Substitutions in a minibinder against an ArsR family transcriptional regulator

A leucine near the C-terminus of the target, an ArsR family transcriptional regulator from Candidatus Cloacimonadota, marks the spot where helices 4 and 5 of a 91-residue minibinder converge. It belongs to a hydrophobic surface edged with charged residues. Nothing here is measured: all structures and effects on binding are model predictions.

Target sequence: MKNKAVIDFDEIDRIIHEPARLKIMICLSMMYKIDFNGLLYHTKLSRGNLSVQLQRLEAAGYIEIEKTFEKRVPRTIAIITDAGTKALRIYKDNLRSILDSEKPE

Starting binder sequence: SYYERFDEFYEKNKKDIESYITEEEVEELKKKYKDNPREFFIEAIKKILKGLKGDRKIRYEILRQLLHIALDIDDNILFAFIAIIIKADFL

This is the structural model for those sequences.
């Protein structure tokens, strides 16, 4: 625990800190791999918002997007990467550390 | 385990939160959510934080304790719920 260091709020992962992306990352950390409709069900995001957030998570390297066909129907599958799993763990530790070190007046 | 952690949390913070959720209301929520203890926890937290709207210092300490519980239980859904509130209130 780094409770003696000066807190750097820039160390909070801004990609994961966004509520929509945090929800996606939590779902994938539990299920590893889930298709678009499953993410809609669990996150309660709109289709457009989910699509944008998946693109941002993929760009960060935290997920992979697999495009496939099931019975000739296109299917989008999101898969958490090792980098994504590590980033989520670091995010949780950083948030805990911030709250343990900063008490409001 | 959820109920045990919540009961410990409630007793520790009772004087600050009992006016927003009574022991009777806690037992009613436990019965309502007996098969879904995470949802019990979330609903109880909602009532407490709604009541603490104007007390920033107490809200911070309550949220800090709840984050620790979510991490100790290793419940990522509970963690996300608490983290989103912390972001809105303090970060």
């Amino acid at each position: 625990m780094k409770n003696k260091a000066v807190i750097d709020f820039d160390e909070i992962d801004r990609i994961i800190h966004e509520p929509a992306r945090l929800k996606i990352m939590i779902c994938l950390s539990m299920m590893y791999k889930i298709d678009f409709n499953g993410l809609l069900y669990h996150t309660k995001l709109s289709r457009g918002n989910l699509s944008v957030q998946l693109q941002r998570l993929e760009a960060a390297g935290y997920i992979e997007i697999e495009k496939t066909f099931e019975k000739r129907v296109p299917r989008t599958i999101a898969i958490i990467t090792d980098a994504g799993t590590k980033a989520l763990r670091i995010y949780k530790d950083n948030l805990r550390s911030i709250l343990d070190s900063e008490k409001p007046e | 385990s959820y109920y045990e952690r919540f009961d410990e949390f409630y007793e520790k913070n009772k004087k600050d939160i009992e006016s927003y959720i009574t022991e009777e209301e806690v037992e009613e929520l436990k019965k309502k959510y007996k098969d879904n203890p995470r949802e019990f926890f979330i609903e109880a937290i909602k009532k407490i934080l709604k009541g603490l709207k104007g007390d920033r210092k107490i809200r911070y300490e309550i949220l800090r304790q709840l984050l620790h519980i979510a991490l100790d239980i290793d419940d990522n859904i509970l963690f996300a719920f608490i983290a989103i509130i912390i972001k809105a209130d303090f970060l």

Each variant is made from, and compared with, the parent, meaning the best design so far. All substitutions are in the binder.

(1) L67I, H68T, K87Y and L91A are made together. In helix 4, Leu67 rests on target Leu95 and Arg96, and His68 touches Arg96 and hydrogen-bonds to Asp100. Lys87 in helix 5 meets target His17 and Pro19, and the terminal Leu91 meets target Phe9. The set is computed to be strongly unfavorable. No reliable binding mode emerges, and no single substitution can be blamed.

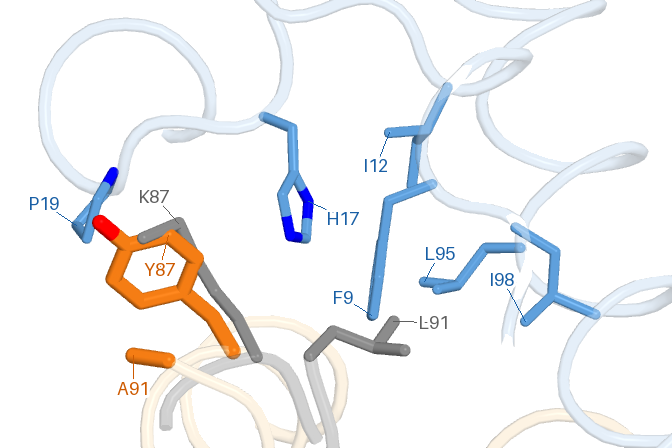
K87Y and L91A near target Phe9, His17 and Pro19, with old side chains gray, new ones orange and target residues blue. In every panel, a dashed line is a polar contact in that particular model; only those that persist from model to model count as bonds in the text.

(2) I84D puts a carboxylate in helix 5, where isoleucine lies against target Pro19 and Lys23. Predicted affinity is about the same, and the parent stays. Aspartate only grazes Lys23, and binder Ala80 and Lys87 lose some packing. Attraction to the target lysine may offset these losses.

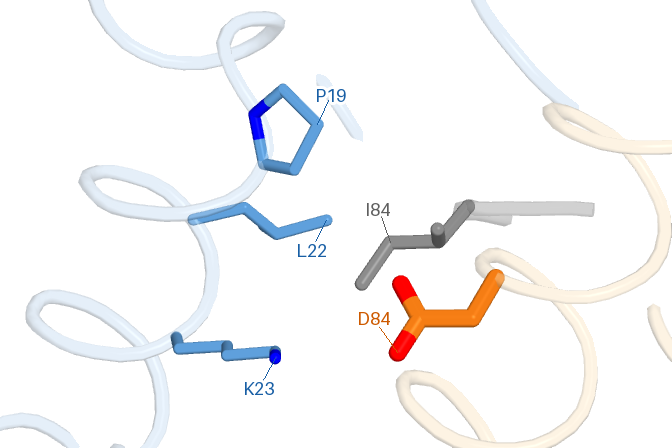
I84D beside target Pro19, Leu22 and Lys23.

(3) Y60N, R64A, L71M and L91F alter helix 4 and the terminus. Tyr60 lies along target Leu99 and Glu102 to Pro104, hydrogen-bonding to the backbone there. Arg64 touches target Leu99 and forms a salt bridge with Asp100, while Leu71 covers target Lys92 and Arg96. The variant is predicted to destabilize the complex greatly. Its placement becomes uncertain, plausibly through loss of the aromatic ring and salt bridge, although neither is isolated.

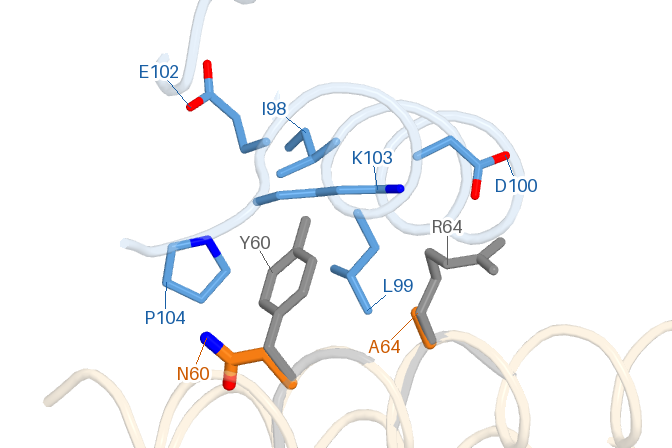
Y60N and R64A, overlaid on the parent's pose, near target Leu99, Asp100 and Glu102.

(4) A80Q lengthens a helix 5 residue that touches target Leu22. The computed effect is neutral, and the substitution is not kept. Glutamine reaches target Lys23 instead, while binder Arg56 and Ile84 lose contact with target Pro104 and Pro19, respectively. There appears to be room for a flexible side chain, but little to gain.

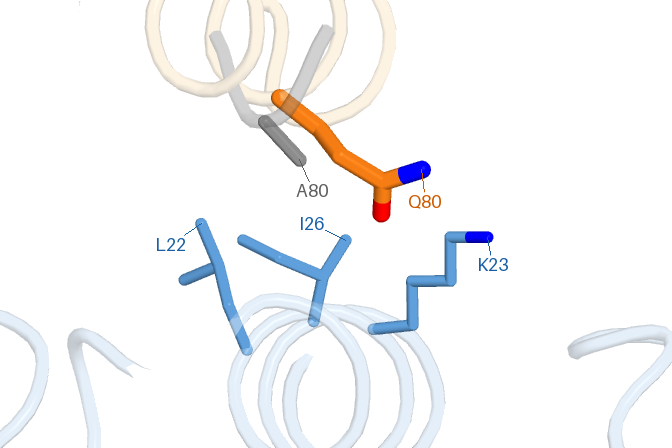
A80Q with target Leu22, Lys23 and Ile26.

(5) Y60W enlarges the ring lying along target Leu99 and Glu102 to Pro104. It is expected neither to help nor to hurt, so tyrosine stays. Tryptophan keeps the hydrogen bond to the backbone of target Leu99, gives up Glu102 and gains Ile98, apparently an even exchange.

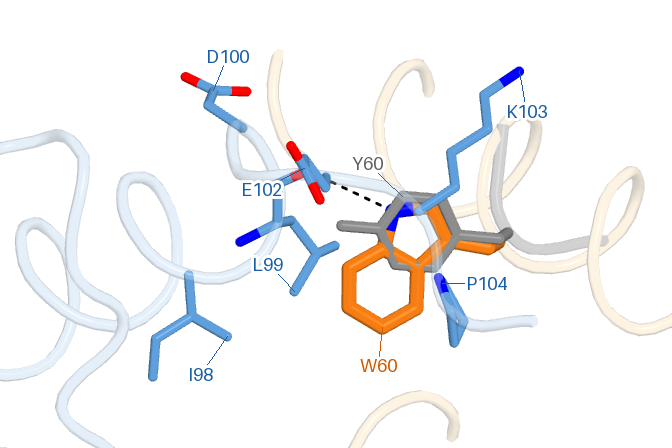
Y60W against target Ile98, Leu99, Glu102 and Pro104.

(6) A83V adds bulk in helix 5, where alanine only brushes target Leu22, Tyr91 and Leu95. Affinity is expected to be sharply reduced. The model finds no dependable arrangement, suggesting that the gap is too tight for a branched side chain.

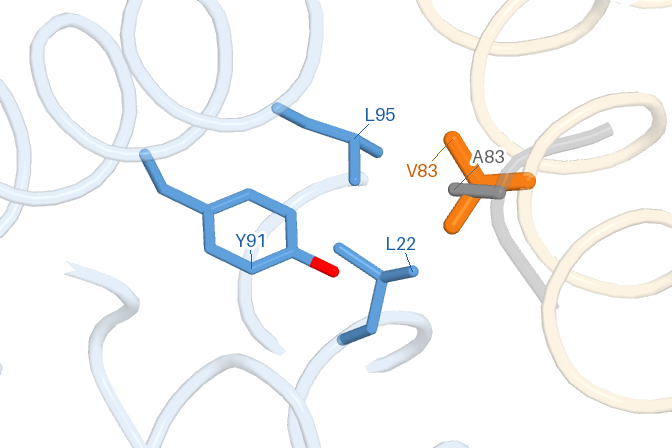
A83V among target Leu22, Tyr91 and Leu95.

(7) R56L, L71I, F90R and L91A are combined. Arg56 and, faintly, Phe90 touch target Pro104; Leu71 covers target Lys92 and Arg96; Leu91 meets target Phe9. The combination is computed to be unfavorable. Leu56 and Ala91 make no lasting contact, and Ile71 retains only target Arg96. The lost packing may outweigh new salt bridges from Arg90 to target Glu102 and from Lys87 to target Glu18.

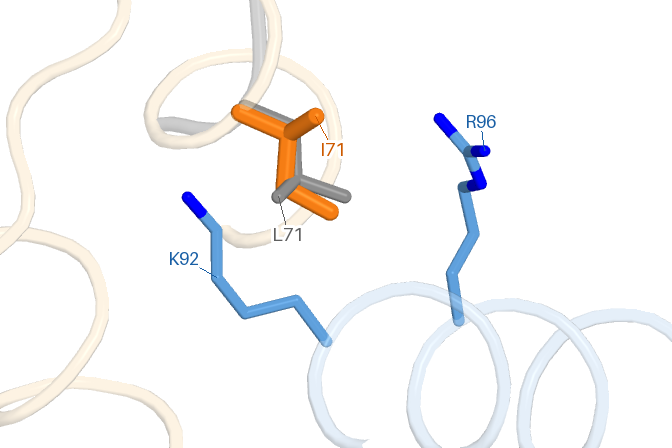
L71I beside target Lys92 and Arg96.

(8) Y3F, I21L, I86V and F90Y are conservative substitutions. Tyr3 in helix 1 and Ile21 in a loop do not engage the target; in helix 5, Ile86 touches target Leu99 and Phe90 skims target Pro104. The set is predicted to stabilize the complex, and this variant becomes the parent. Val86 keeps target Leu99, and the other new residues make no persistent contact. Binder Leu67 now reaches Leu99 too, while binder Arg56 and Ala80 lose packing. Subtle repacking is possible, but the contacts do not clearly explain the gain.

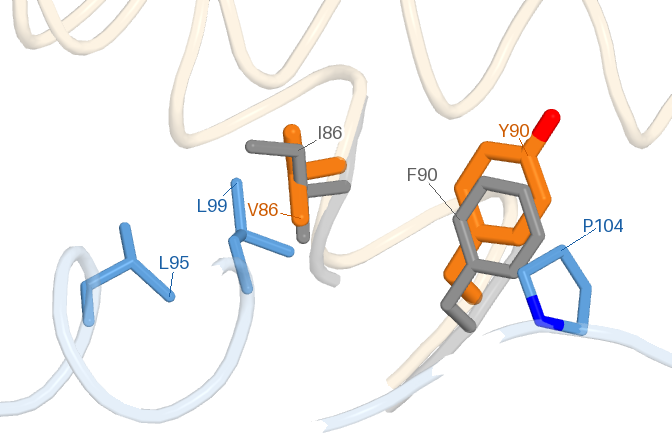
I86V and F90Y near target Leu95, Leu99 and Pro104.

(9) Y60E, R64K, A80E and L91K all install charged side chains. Tyr60 and Arg64 hold the target around Leu99 and Asp100, Ala80 lightly touches target Leu22 and Ile26, and Leu91 now rests on target His17. This variant is expected to hurt binding severely. It has no well-defined placement; a glutamate at position 60 might be repelled by target Asp100 and Glu102, among other possible causes.

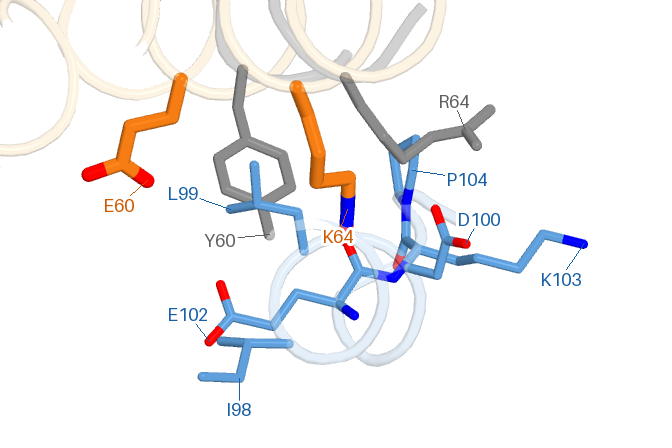
Y60E and R64K near target Leu99, Asp100 and Glu102.

(10) L71Q makes polar the helix 4 residue covering target Lys92 and Arg96. The substitution is expected to reduce affinity. Glutamine trades that packing for a hydrogen bond to target Asp93, and binder Phe79 loses target Tyr91. The aliphatic stems of lysine and arginine probably suit leucine better.

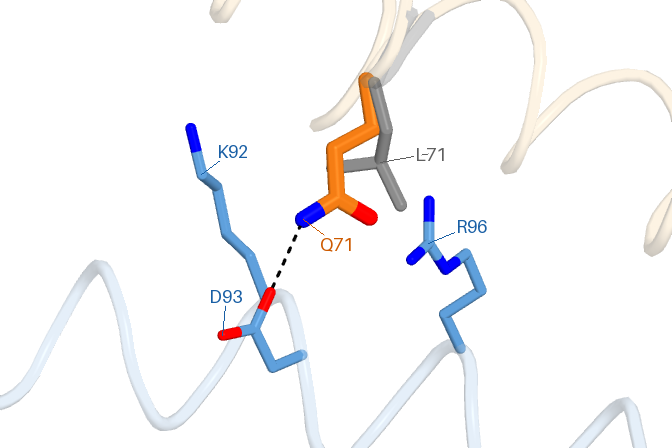
L71Q with target Lys92, Asp93 and Arg96.

(11) I85A trims a helix 5 residue with no lasting target contact. Computed stability of the complex is essentially unchanged, and the parent stands. Alanine also stays clear of the target. Binder Lys87 gains bonds to target Glu18 and the His17 backbone but approaches the like-charged Arg14, effects that may cancel.

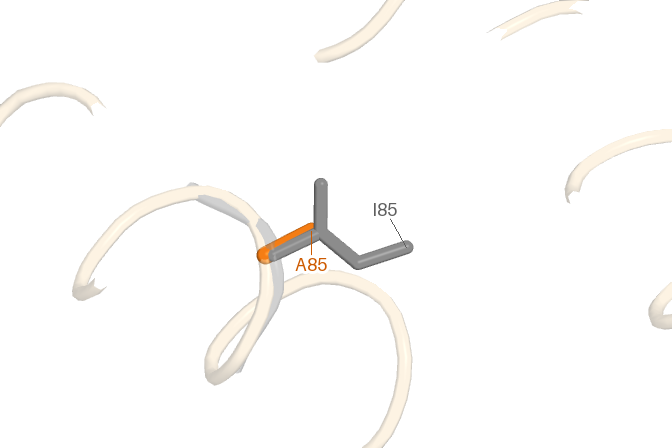
I85A, with no target residue near enough to draw.

(12) R38T, Y60K, L67I and I77L span helices 3 to 5. Arg38 has no regular target partner, Tyr60 lies on target Leu99, Glu102 and Pro104, Leu67 on target Leu95, Arg96 and Leu99, and Ile77 on target Met30. Marked destabilization of the complex is predicted. The binder cannot be placed reliably; losing the ring at position 60 is one candidate cause.

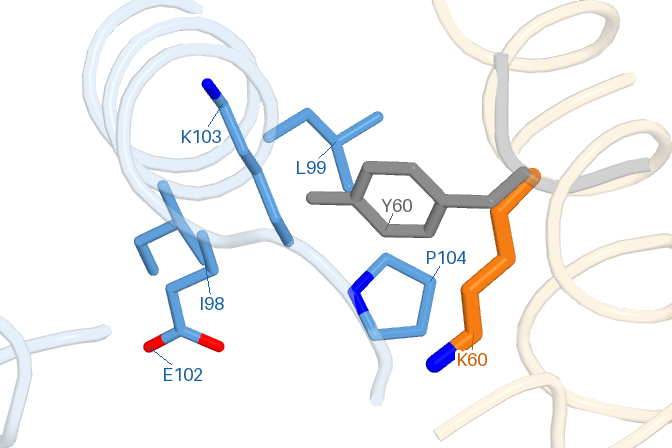
Y60K, overlaid on the parent's pose, near target Leu99, Glu102 and Pro104.

(13) Y60I, R64Y, A80Y and K87N replace helix 4 residues facing target Leu99 and Asp100 and helix 5 residues near target Leu22, His17 and Pro19. Together they are computed to be highly unfavorable. No trustworthy geometry results. Isoleucine cannot reproduce the hydrogen bonds of Tyr60, nor tyrosine the salt bridge of Arg64, though any of the substitutions could contribute.

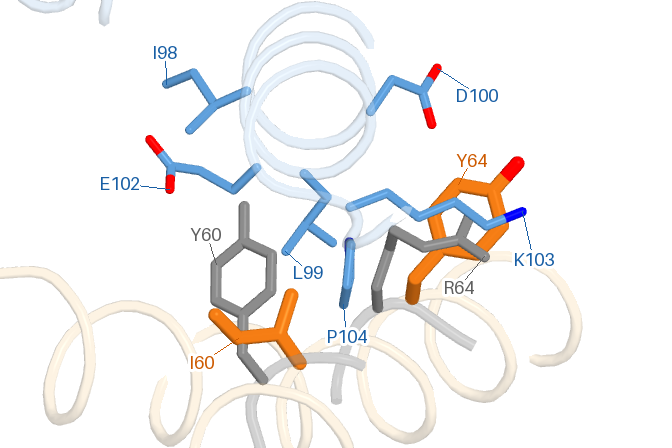
Y60I and R64Y near target Leu99, Asp100 and Pro104.

(14) I84N places a neutral amide where isoleucine meets target Pro19 and Lys23. It is expected to hurt binding. Asparagine makes only glancing contact, and binder Lys87 leaves target Pro19 while hydrogen-bonding to target Tyr91 and the His17 backbone. Lost packing alone is an incomplete explanation, because aspartate is tolerated in the earlier parent; asparagine may lack the compensating attraction to target Lys23.

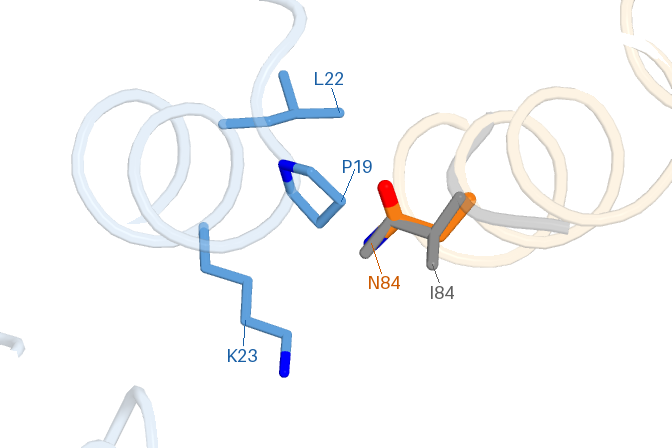
I84N beside target Pro19, Leu22 and Lys23.

(15) L67P, L71H, N76D and I77V flank the turn between helices 4 and 5. The leucines cover the target helix between Lys92 and Leu99, Asn76 touches target Ile26 and hydrogen-bonds to Ser29 and Lys92, and Ile77 meets target Met30. A large reduction in affinity is expected. The model settles on no clear complex. Proline probably disrupts helix 4, but its effect cannot be separated from the others.

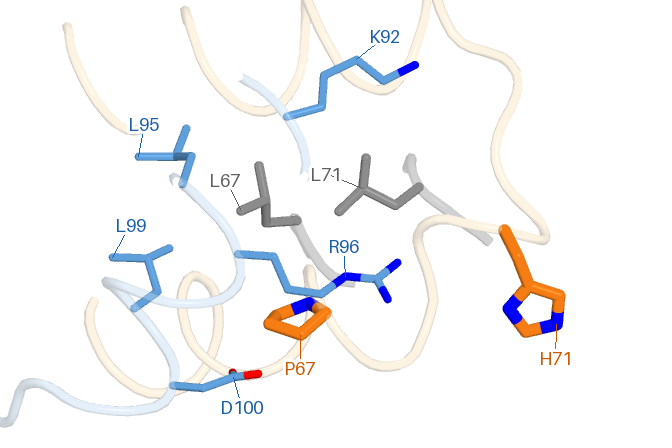
L67P and L71H, overlaid on the parent's pose, near target Lys92, Leu95, Arg96 and Leu99.

(16) A83L enlarges the alanine lying just within reach of target Leu22 and Leu95. The complex is predicted to be strongly destabilized. As with valine, no credible binding mode remains. Since leucine suits helices well, crowding is the likelier shared cause.

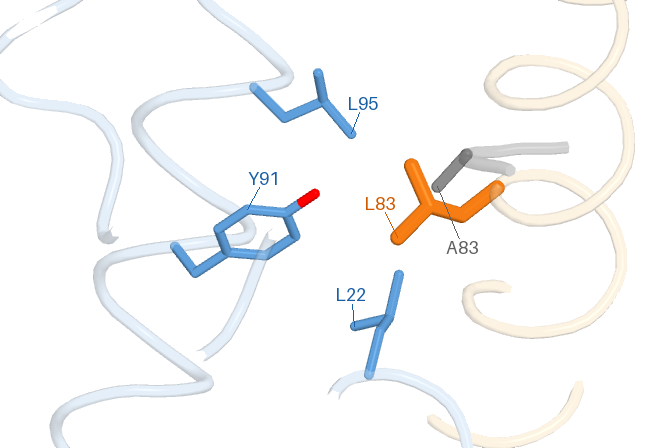
A83L among target Leu22, Tyr91 and Leu95.

(17) L91Q makes polar the terminal residue resting on target His17. It is expected to enhance affinity greatly and is kept. The Gln91 backbone hydrogen-bonds to target Arg14, and binder Ala80 and Val86 gain packing with target Leu22 and Phe9, respectively, although binder Lys87 nears the like-charged Arg14. Because the new bond uses the backbone, glutamine may act indirectly, letting the end of helix 5 settle differently.

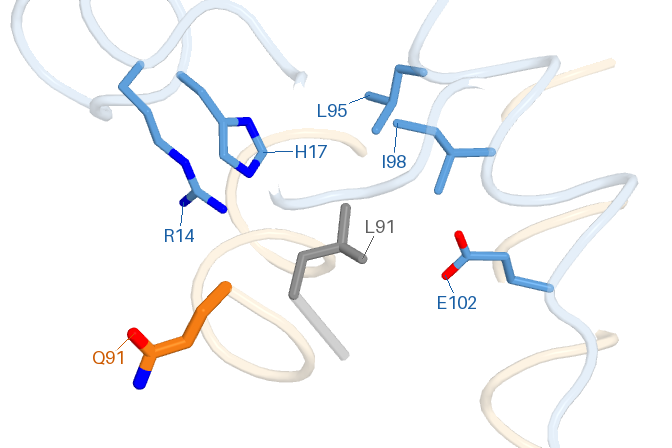
L91Q near target Arg14, His17 and Ile98.

The best design carries Y3F, I21L, I86V, F90Y and L91Q. It is computed to be far more favorable than the start, with a confidently modelled interface.

Final binder sequence: SYFERFDEFYEKNKKDIESYLTEEEVEELKKKYKDNPREFFIEAIKKILKGLKGDRKIRYEILRQLLHIALDIDDNILFAFIAIIVKADYQ

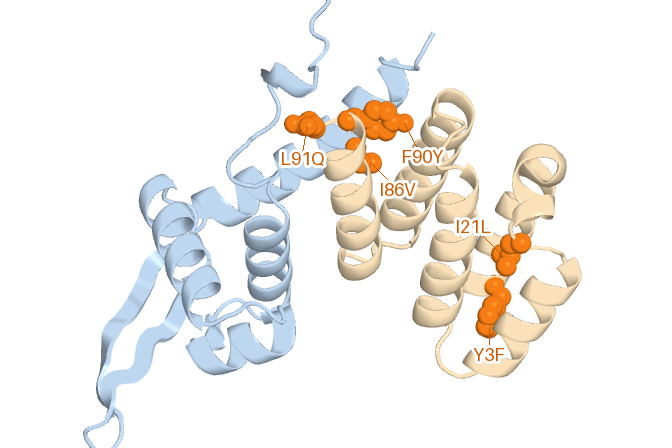
The final complex, with the target pale blue, the binder pale orange and side chains that differ from the start as orange spheres.

The predictions favor a pair of helices covering the target's hydrophobic surface around Leu95 and Leu99. On binder helix 4, they favor tyrosine or tryptophan at position 60 against the target's tail, and leucine rather than glutamine at 71 across target Lys92 and Arg96. Binder Leu67 adds nonpolar packing, and Arg64 and His68 pair with target Asp100, although these positions are changed only in combinations. On helix 5, Asn76 hydrogen-bonds to target Lys92, Ile77 covers target Met30, and Phe79 lies on target Tyr91 and Leu95. Position 83 favors the small alanine, position 84 accepts isoleucine or aspartate, and Lys87 pairs with target Glu18. Binder Val86 and Tyr90 finish against target Phe9, with glutamine preferred to leucine at the terminus. The predictions argue against bulk at 83, asparagine at 84, and replacing several of the main helix 4 contacts at once, and they suggest that a new polar bond need not repay lost packing.